Side-chain variation in a nanobody against the Miro domain

The nanobody studied here covers a surface of helices, strands and connecting loops on the Miro domain of mitochondrial Rho GTPase 1 from Caenorhabditis elegans. All structures and binding outcomes come from computational prediction, and none is measured experimentally.

Target sequence: DDETLADVRIVLIGDEGCGKTSLVMSLLEDEWVDAVPRRLDRVLIPADVTPENVTTSIVDLSIKEEDENWIVSEIRQANVICVVYSVTDESTVDGIQTKWLPLIRQSFGEYHETPVILVGNKSDGTANNTDKILPIMEANTEVETCVECSARTMKNVSEIFYYAQKAV

Starting nanobody: QVQLVESGGGLVQPGGSLRLSCAASGFTFNVRMMNWVRQPPGKGLEWVSGITRIQRIDTYADSVEGRFTIIRDNDKKMVYLQMTSLKTEDTAVYYCAREQIGFKSGSLDGLEVEGQGTQVTVSS

A model of the two together, with the target as the first chain:
């Protein structure tokens, strides 16, 4: 019952190459001189380098994509699930509904209350996918919101910590 | 086609309370994050509060946190702002706004103000 140890668990999923590693690096840009390891199956972020001063765990599920039991376990333990797509790659947007939301639903087996956030990586582009994202959100009530991040405005990424903290 | 109709403003004394309402139509209300912004006399718009589609997350500007509460009713397509402990600096025209998908919470960028707003005047 230690309420001072806020263990916020963030799960990232999405097509390879859509920028999940860049997203993690962006989350820590200002304070992180100890470099978050690029390829660990779990990144532990000390509370003092997060915007809300809470200990945070981030895991990219693609690093063990063959281990279905592990994937289901991580999804079920998450406080927030981020489906990452590339705003410049339409197939990654299509994958939200064809791959990633079904995986999340299958992992719970029933409806769930864990918020899903769509995270659009812009890679310095100015495109947006409002025409495609709105129908996805209309059809999938588990999707709480959508956040777009870019190398140019890296501060938008801190919204993920904010939403994760509020969901706990 | 898109309509946001604000109401509930008025003249109140400092320390008083008001509840603003926003009736939405012409768009898919329950997928949009909704916000309140305000325009004090002679100043630009400033963000006040936001709430996500299922109401799991509500956010507030520092100047109003603890005094204002944002509420939404997806069945009635309504957004409310319950204001208490009002101060003279809360005097403004208040607007509700839809948030474009992908924009950062707490930012005026990406907010779509559509209505005429409702005047709140706090004076002794």
């Amino acid at each position: 019952d230690d309420e001072t140890l806020a263990d916020v668990r963030i799960v990232l999923i999405g097509d390879e190459g859509c920028g999940k590693t860049s997203l993690v690096m962006s989350l820590l840009e200002d304070e992180w001189v100890d470099a978050v390891p690029r390829r660990l199956d779990r990144v532990l972020i000390p509370a003092d380098v997060t915007p809300e001063n809470v200990t945070t765990s981030i895991v990219d599920l693609s690093i063990k994509e063959e281990d279905e039991n592990w994937i289901v376990s991580e999804i079920r333990q998450a406080n927030v699930i981020c489906v990452v797509y590339s705003v410049t790659d339409e197939s990654t947007v299509d994958g939200i509904q064809t791959k990633w939301l079904p995986l999340i639903r299958q992992s719970f087996g029933e409806y769930h209350e864990t918020p899903v956030i769509l995270v659009g990586n812009k890679s310095d582009g100015t495109a947006n996918n409002t025409d495609k994202i709105l129908p996805i959100m209309e059809a999938n009530t588990e999707v709480e919101t959508c956040v777009e991040c870019s190398a140019r405005t890296m501060k938008n990424v801190s919204e993920i910590f904010y939403y994760a903290q509020k969901a706990v | 086609q898109v309509q946001l109709v604000e109401s509930g403003g008025g003249l109140v004394q400092p320390g008083g309370s008001l509840r603003l309402s926003c009736a939405a139509s012409g768009f898919t209300f329950n997928v949009r994050m909704m916000n309140w912004v305000r325009q004090p006399p002679g100043k630009g718009l400033e963000w006040v509060s936001g709430i996500t589609r299922i109401q799991r997350i509500d956010t507030y500007a520092d100047s109003v946190e603890g005094r204002f509460t944002i509420i939404r009713d997806n069945d009635k397509k309504m957004v409310y702002l319950q204001m208490t402990s009002l101060k003279t600096e809360d005097t403004a025209v208040y607007y509700c706004a839809r948030e474009q998908i992908g924009f950062k919470s707490g930012s005026l960028d990406g907010l779509e103000v559509e209505g005429q707003g409702t005047q709140v005047t706090v004076s002794s």

Residues are numbered sequentially along each chain, without an antibody scheme. Each trial modifies the current lead, initially the starting nanobody, which the calculation cannot place reliably on the target.

Trial 1 swaps I to W at position 101 and G to I at position 102, in the binder's CDR3 loop, where neither residue has assignable contacts. The variant fares just as poorly by the score. Its placement remains uncertain despite the added bulk, and both swaps are dropped.

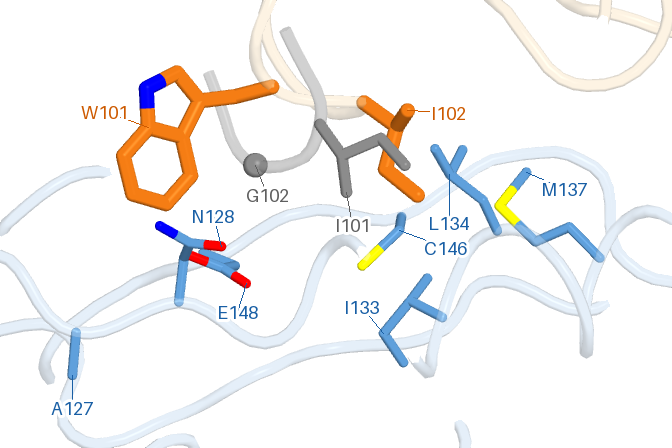
I to W at 101 and G to I at 102, with the old binder overlaid on the new pose, old side chains gray, new ones orange, and target residues including I133, L134 and C146 blue. Dashes in these pictures mark polar contacts in a single prediction; a bond that most other predictions lack is treated as absent in the text.

Trial 2 combines R to M at position 53, in CDR2, with I to M at position 101, again with no known partners. Predicted binding stays equally poor, and no dependable pose emerges.

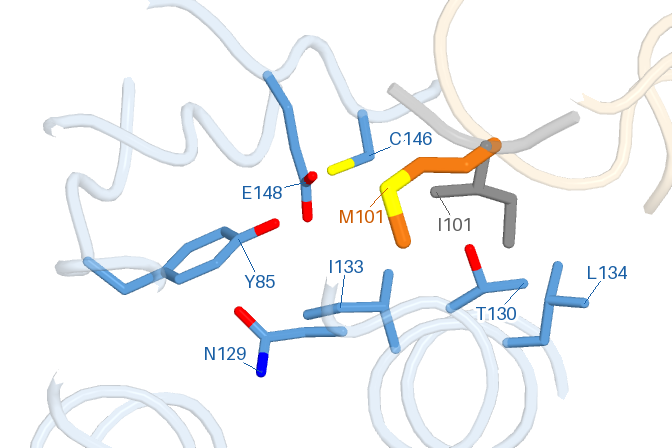
I to M at 101, with target T130, I133 and L134.

Trial 3 shortens the same unplaced isoleucine, swapping I to V at position 101. The calculation rates it as poorly as the start and still cannot settle on a binding geometry.

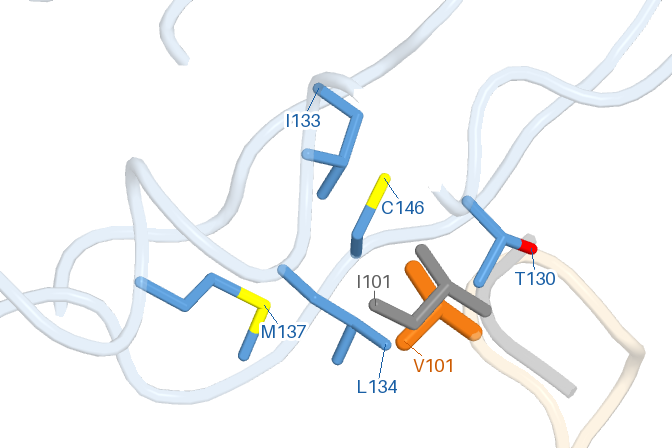
I to V at 101, with target I133, L134 and M137.

Trial 4 moves that side chain's branch point, swapping I to L at position 101. Predicted binding is about the same, with no trustworthy contacts to interpret.

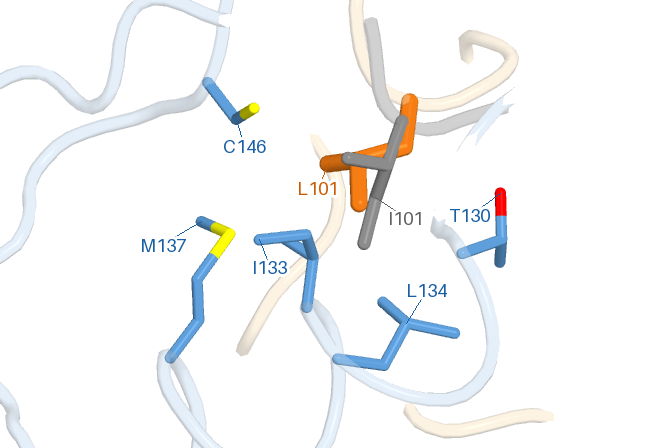
I to L at 101, with target I133, L134 and C146.

Trial 5 swaps T to Q at position 52, lengthening a polar CDR2 residue whose partners are undefined. The variant is equally poor by the score. Its pose is also unresolved, so the start remains the current lead.

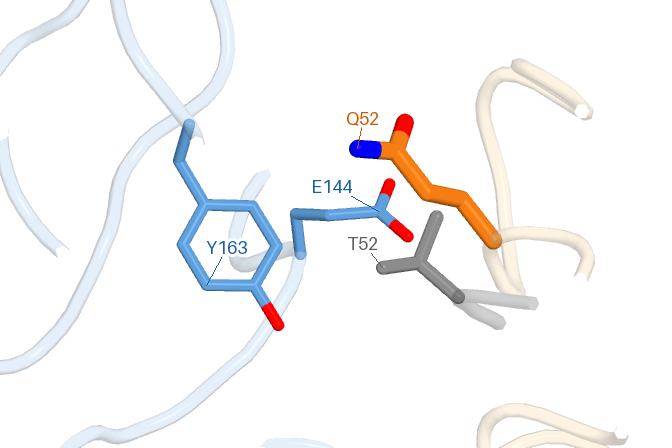
T to Q at 52, with target E144 and Y163.

Trial 6 swaps R to Y at position 32, in CDR1, where the arginine has no reliable contacts. The variant is predicted to bind better and becomes the current lead. The nanobody now has a credible pose, with Y32 resting against L134 on a target helix. An aromatic ring plausibly suits this hydrophobic neighbor better than a charged group, although removing arginine may matter in itself.

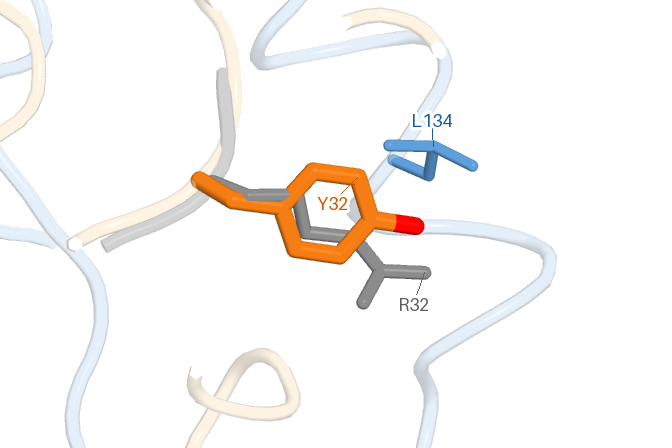
R to Y at 32, with target L134.

Trial 7 swaps T to R at position 28, where threonine touches and hydrogen-bonds to target E138. The calculation shows no clear preference, and threonine stays. Arginine forms a salt bridge with the same glutamate, apparently trading one polar interaction for another of similar value.

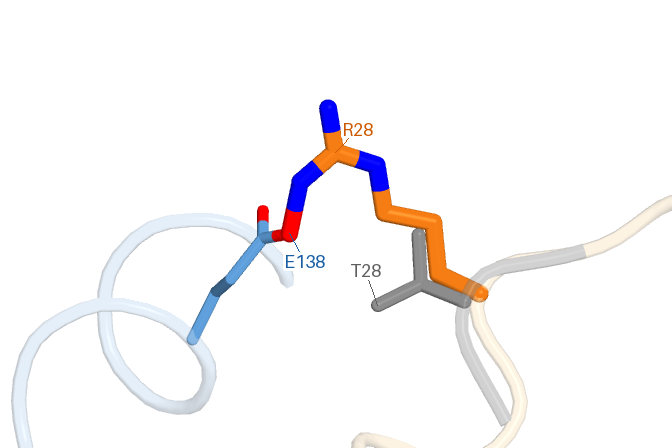
T to R at 28, with target E138.

Trial 8 swaps G to R at position 102, whose backbone hydrogen-bonds to the backbone of target strand residues C146 and E148. Predicted binding hardly moves, and the swap is not kept. Arginine makes a salt bridge with E148 but lies near the target's like-charged K155. Binder residues 33, 54 and 56 gain contacts while 28, 31 and 32 lose packing, so the effects may cancel.

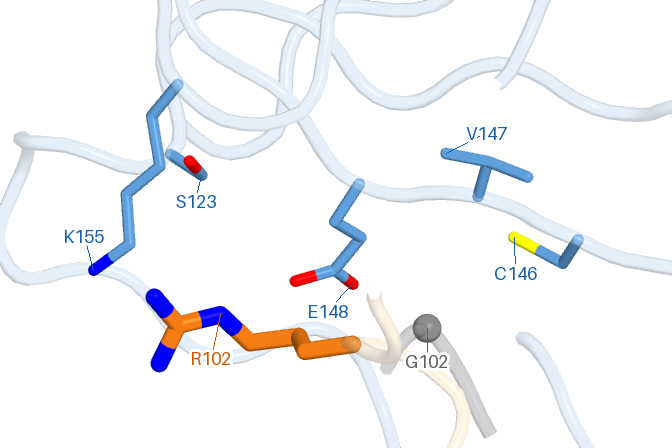
G to R at 102, with target C146, E148 and K155.

Trial 9 swaps M to Y at position 33, where methionine only grazes target T145 and Y163. The variant is level with the current lead by the score and is set aside. The ring lies against both residues and E144, but CDR2 contacts rearrange, and binder R53 and R56 lose hydrogen bonds to the target backbone. These losses may offset the fuller packing.

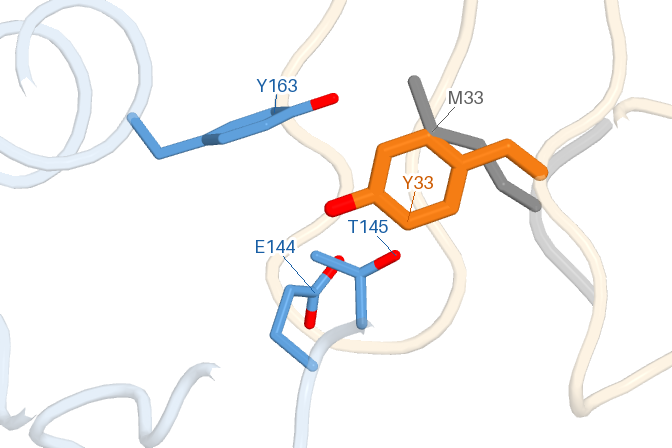
M to Y at 33, with target E144, T145 and Y163.

Trial 10 swaps V to I at position 31, where valine sits against target helix residues L134 and E138. The swap is predicted to weaken binding and is discarded. Isoleucine keeps both partners, yet binder R56 loses packing with target E144, as does binder I101 with target I133. The extra carbon may nudge the other loops away from the surface.

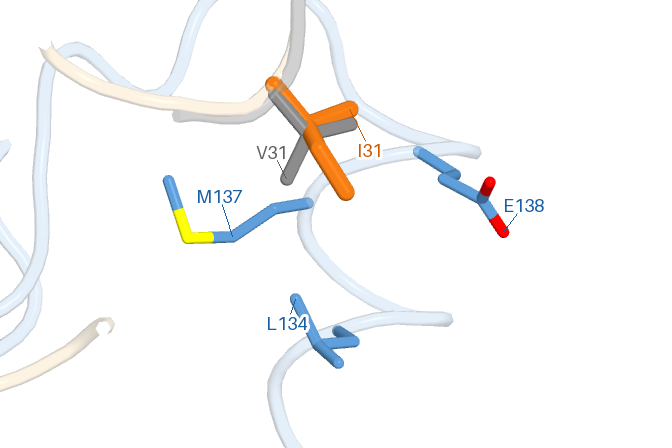
V to I at 31, with target L134, M137 and E138.

Trial 11 swaps G to V at position 102, again replacing the glycine paired with target C146 and E148. The calculation finds little difference, so glycine remains. Valine contacts I133, C146 and E148, and binder F103 takes up backbone pairing with C146. As with arginine, the new contacts seem only to compensate for those lost.

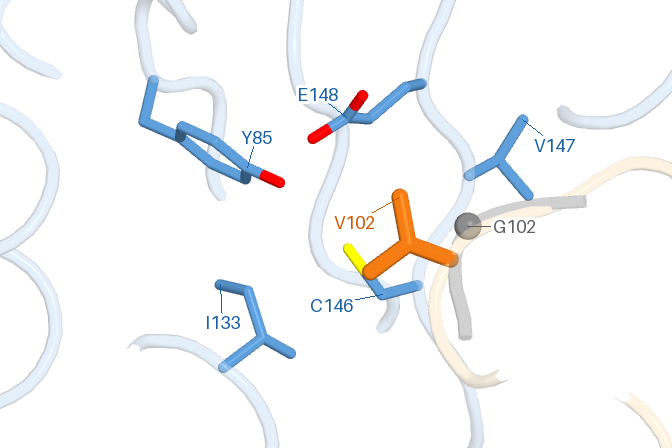
G to V at 102, with target I133, C146 and E148.

Trial 12 swaps M to D at position 33 and I to G at position 54. The methionine brushes target T145 and Y163, while the isoleucine leans on the acidic loop residues E142 and E144. The pair is far superior by the score, and both swaps join Y32 in the current lead. D33 hydrogen-bonds to T145, the G54 backbone pairs with that of E144, and binder S105 gains a backbone hydrogen bond to Y163. Removing a hydrophobic branch may let CDR2 settle against the acidic loop while aspartate supplies a polar partner, but neither swap is tested alone, so their contributions cannot be separated.

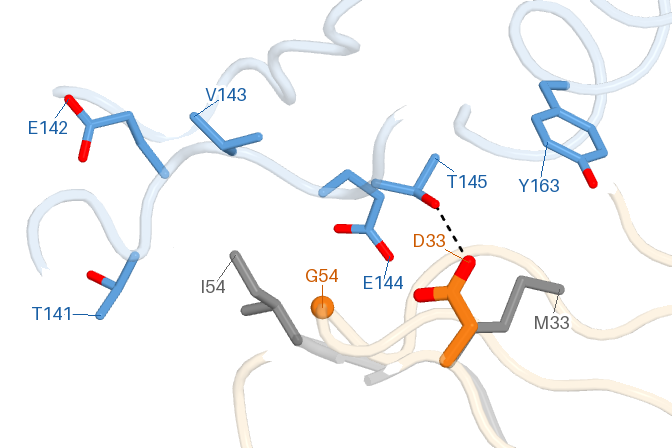
M to D at 33 and I to G at 54, with target E142, E144, T145 and Y163.

Trial 13 swaps F to N at position 103, where the ring makes only marginal contact with target C146. Predicted binding is essentially unchanged, and phenylalanine is retained. Asparagine merely skims C146 and E159, suggesting that neither side chain contributes much.

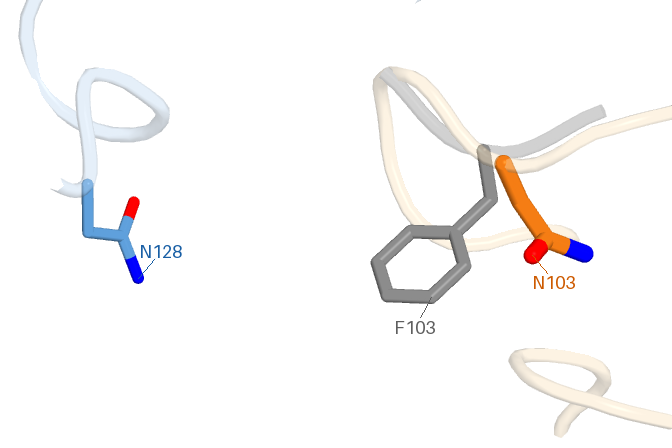
F to N at 103, with target N128.

Trial 14 swaps K to M at position 104, where lysine touches target N156 and forms a salt bridge with E159. The swap is slightly favored by the calculation and enters the current lead. Methionine keeps both neighbors and also reaches V147, I160 and Y163. A flexible nonpolar chain probably suits this patch between strand and helix, with the lost salt bridge perhaps limiting the gain.

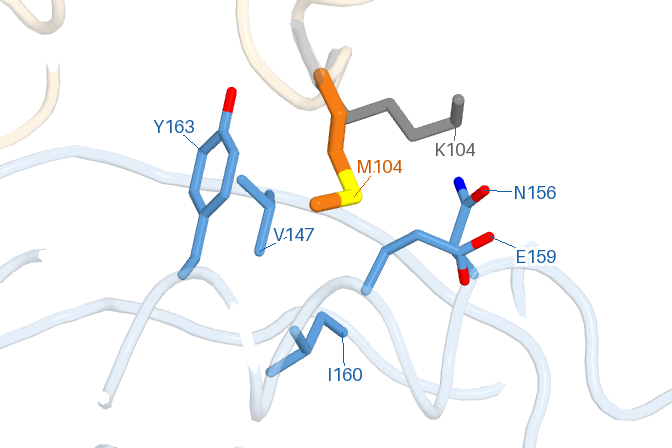
K to M at 104, with target V147, E159, I160 and Y163.

Trial 15 swaps Q to S at position 55, whose backbone hydrogen-bonds to target E144. The variant is comparable by the score and is not adopted. Although nearby contacts shift, serine preserves that bond, which probably depends little on the side chain.

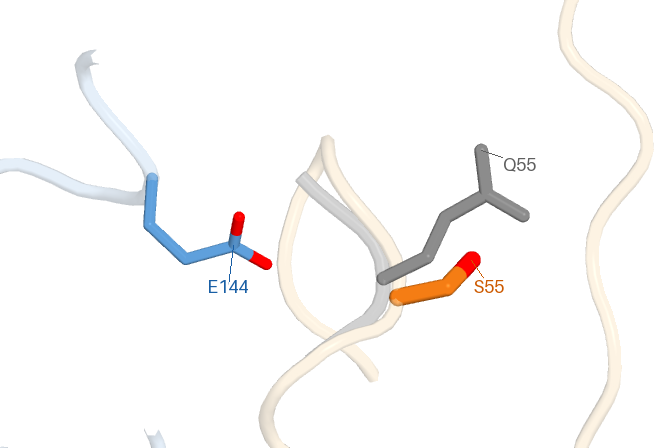
Q to S at 55, with target E144.

The best design overall comes from trial 14. It carries Y32, D33, G54 and M104, has a confidently modelled interface, and is predicted to bind far better than the start.

Final nanobody: QVQLVESGGGLVQPGGSLRLSCAASGFTFNVYDMNWVRQPPGKGLEWVSGITRGQRIDTYADSVEGRFTIIRDNDKKMVYLQMTSLKTEDTAVYYCAREQIGFMSGSLDGLEVEGQGTQVTVSS

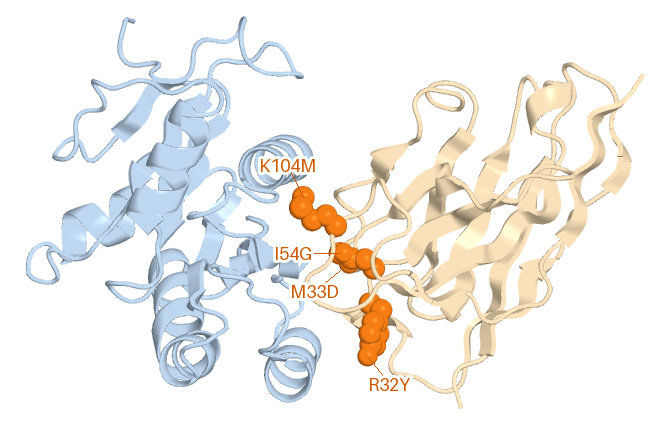
The final complex, with the target pale blue, the binder pale orange, and side chains that differ from the start as orange spheres.

The predictions favor a binder that combines hydrogen bonding around target E144 and T145 with nonpolar packing on the neighboring helices. Binder residues 52 to 57 carry much of the polar network, with R53 and R56 reaching the target backbone, and aspartate at 33 is favored jointly with glycine at 54. On one helix, binder V31, Y32 and I101 gather around target L134. Toward the other, methionine at 104 is slightly preferred to lysine beside target I160 and Y163, and binder S105 hydrogen-bonds to Y163. Glycine suffices at 102 to pair with the target strand.

The calculations argue against arginine at 32, isoleucine at 31, and keeping methionine at 33 together with isoleucine at 54. Added salt bridges at 28 or 102 bring no predicted advantage, nor do the smaller polar residues tried at 55 and 103.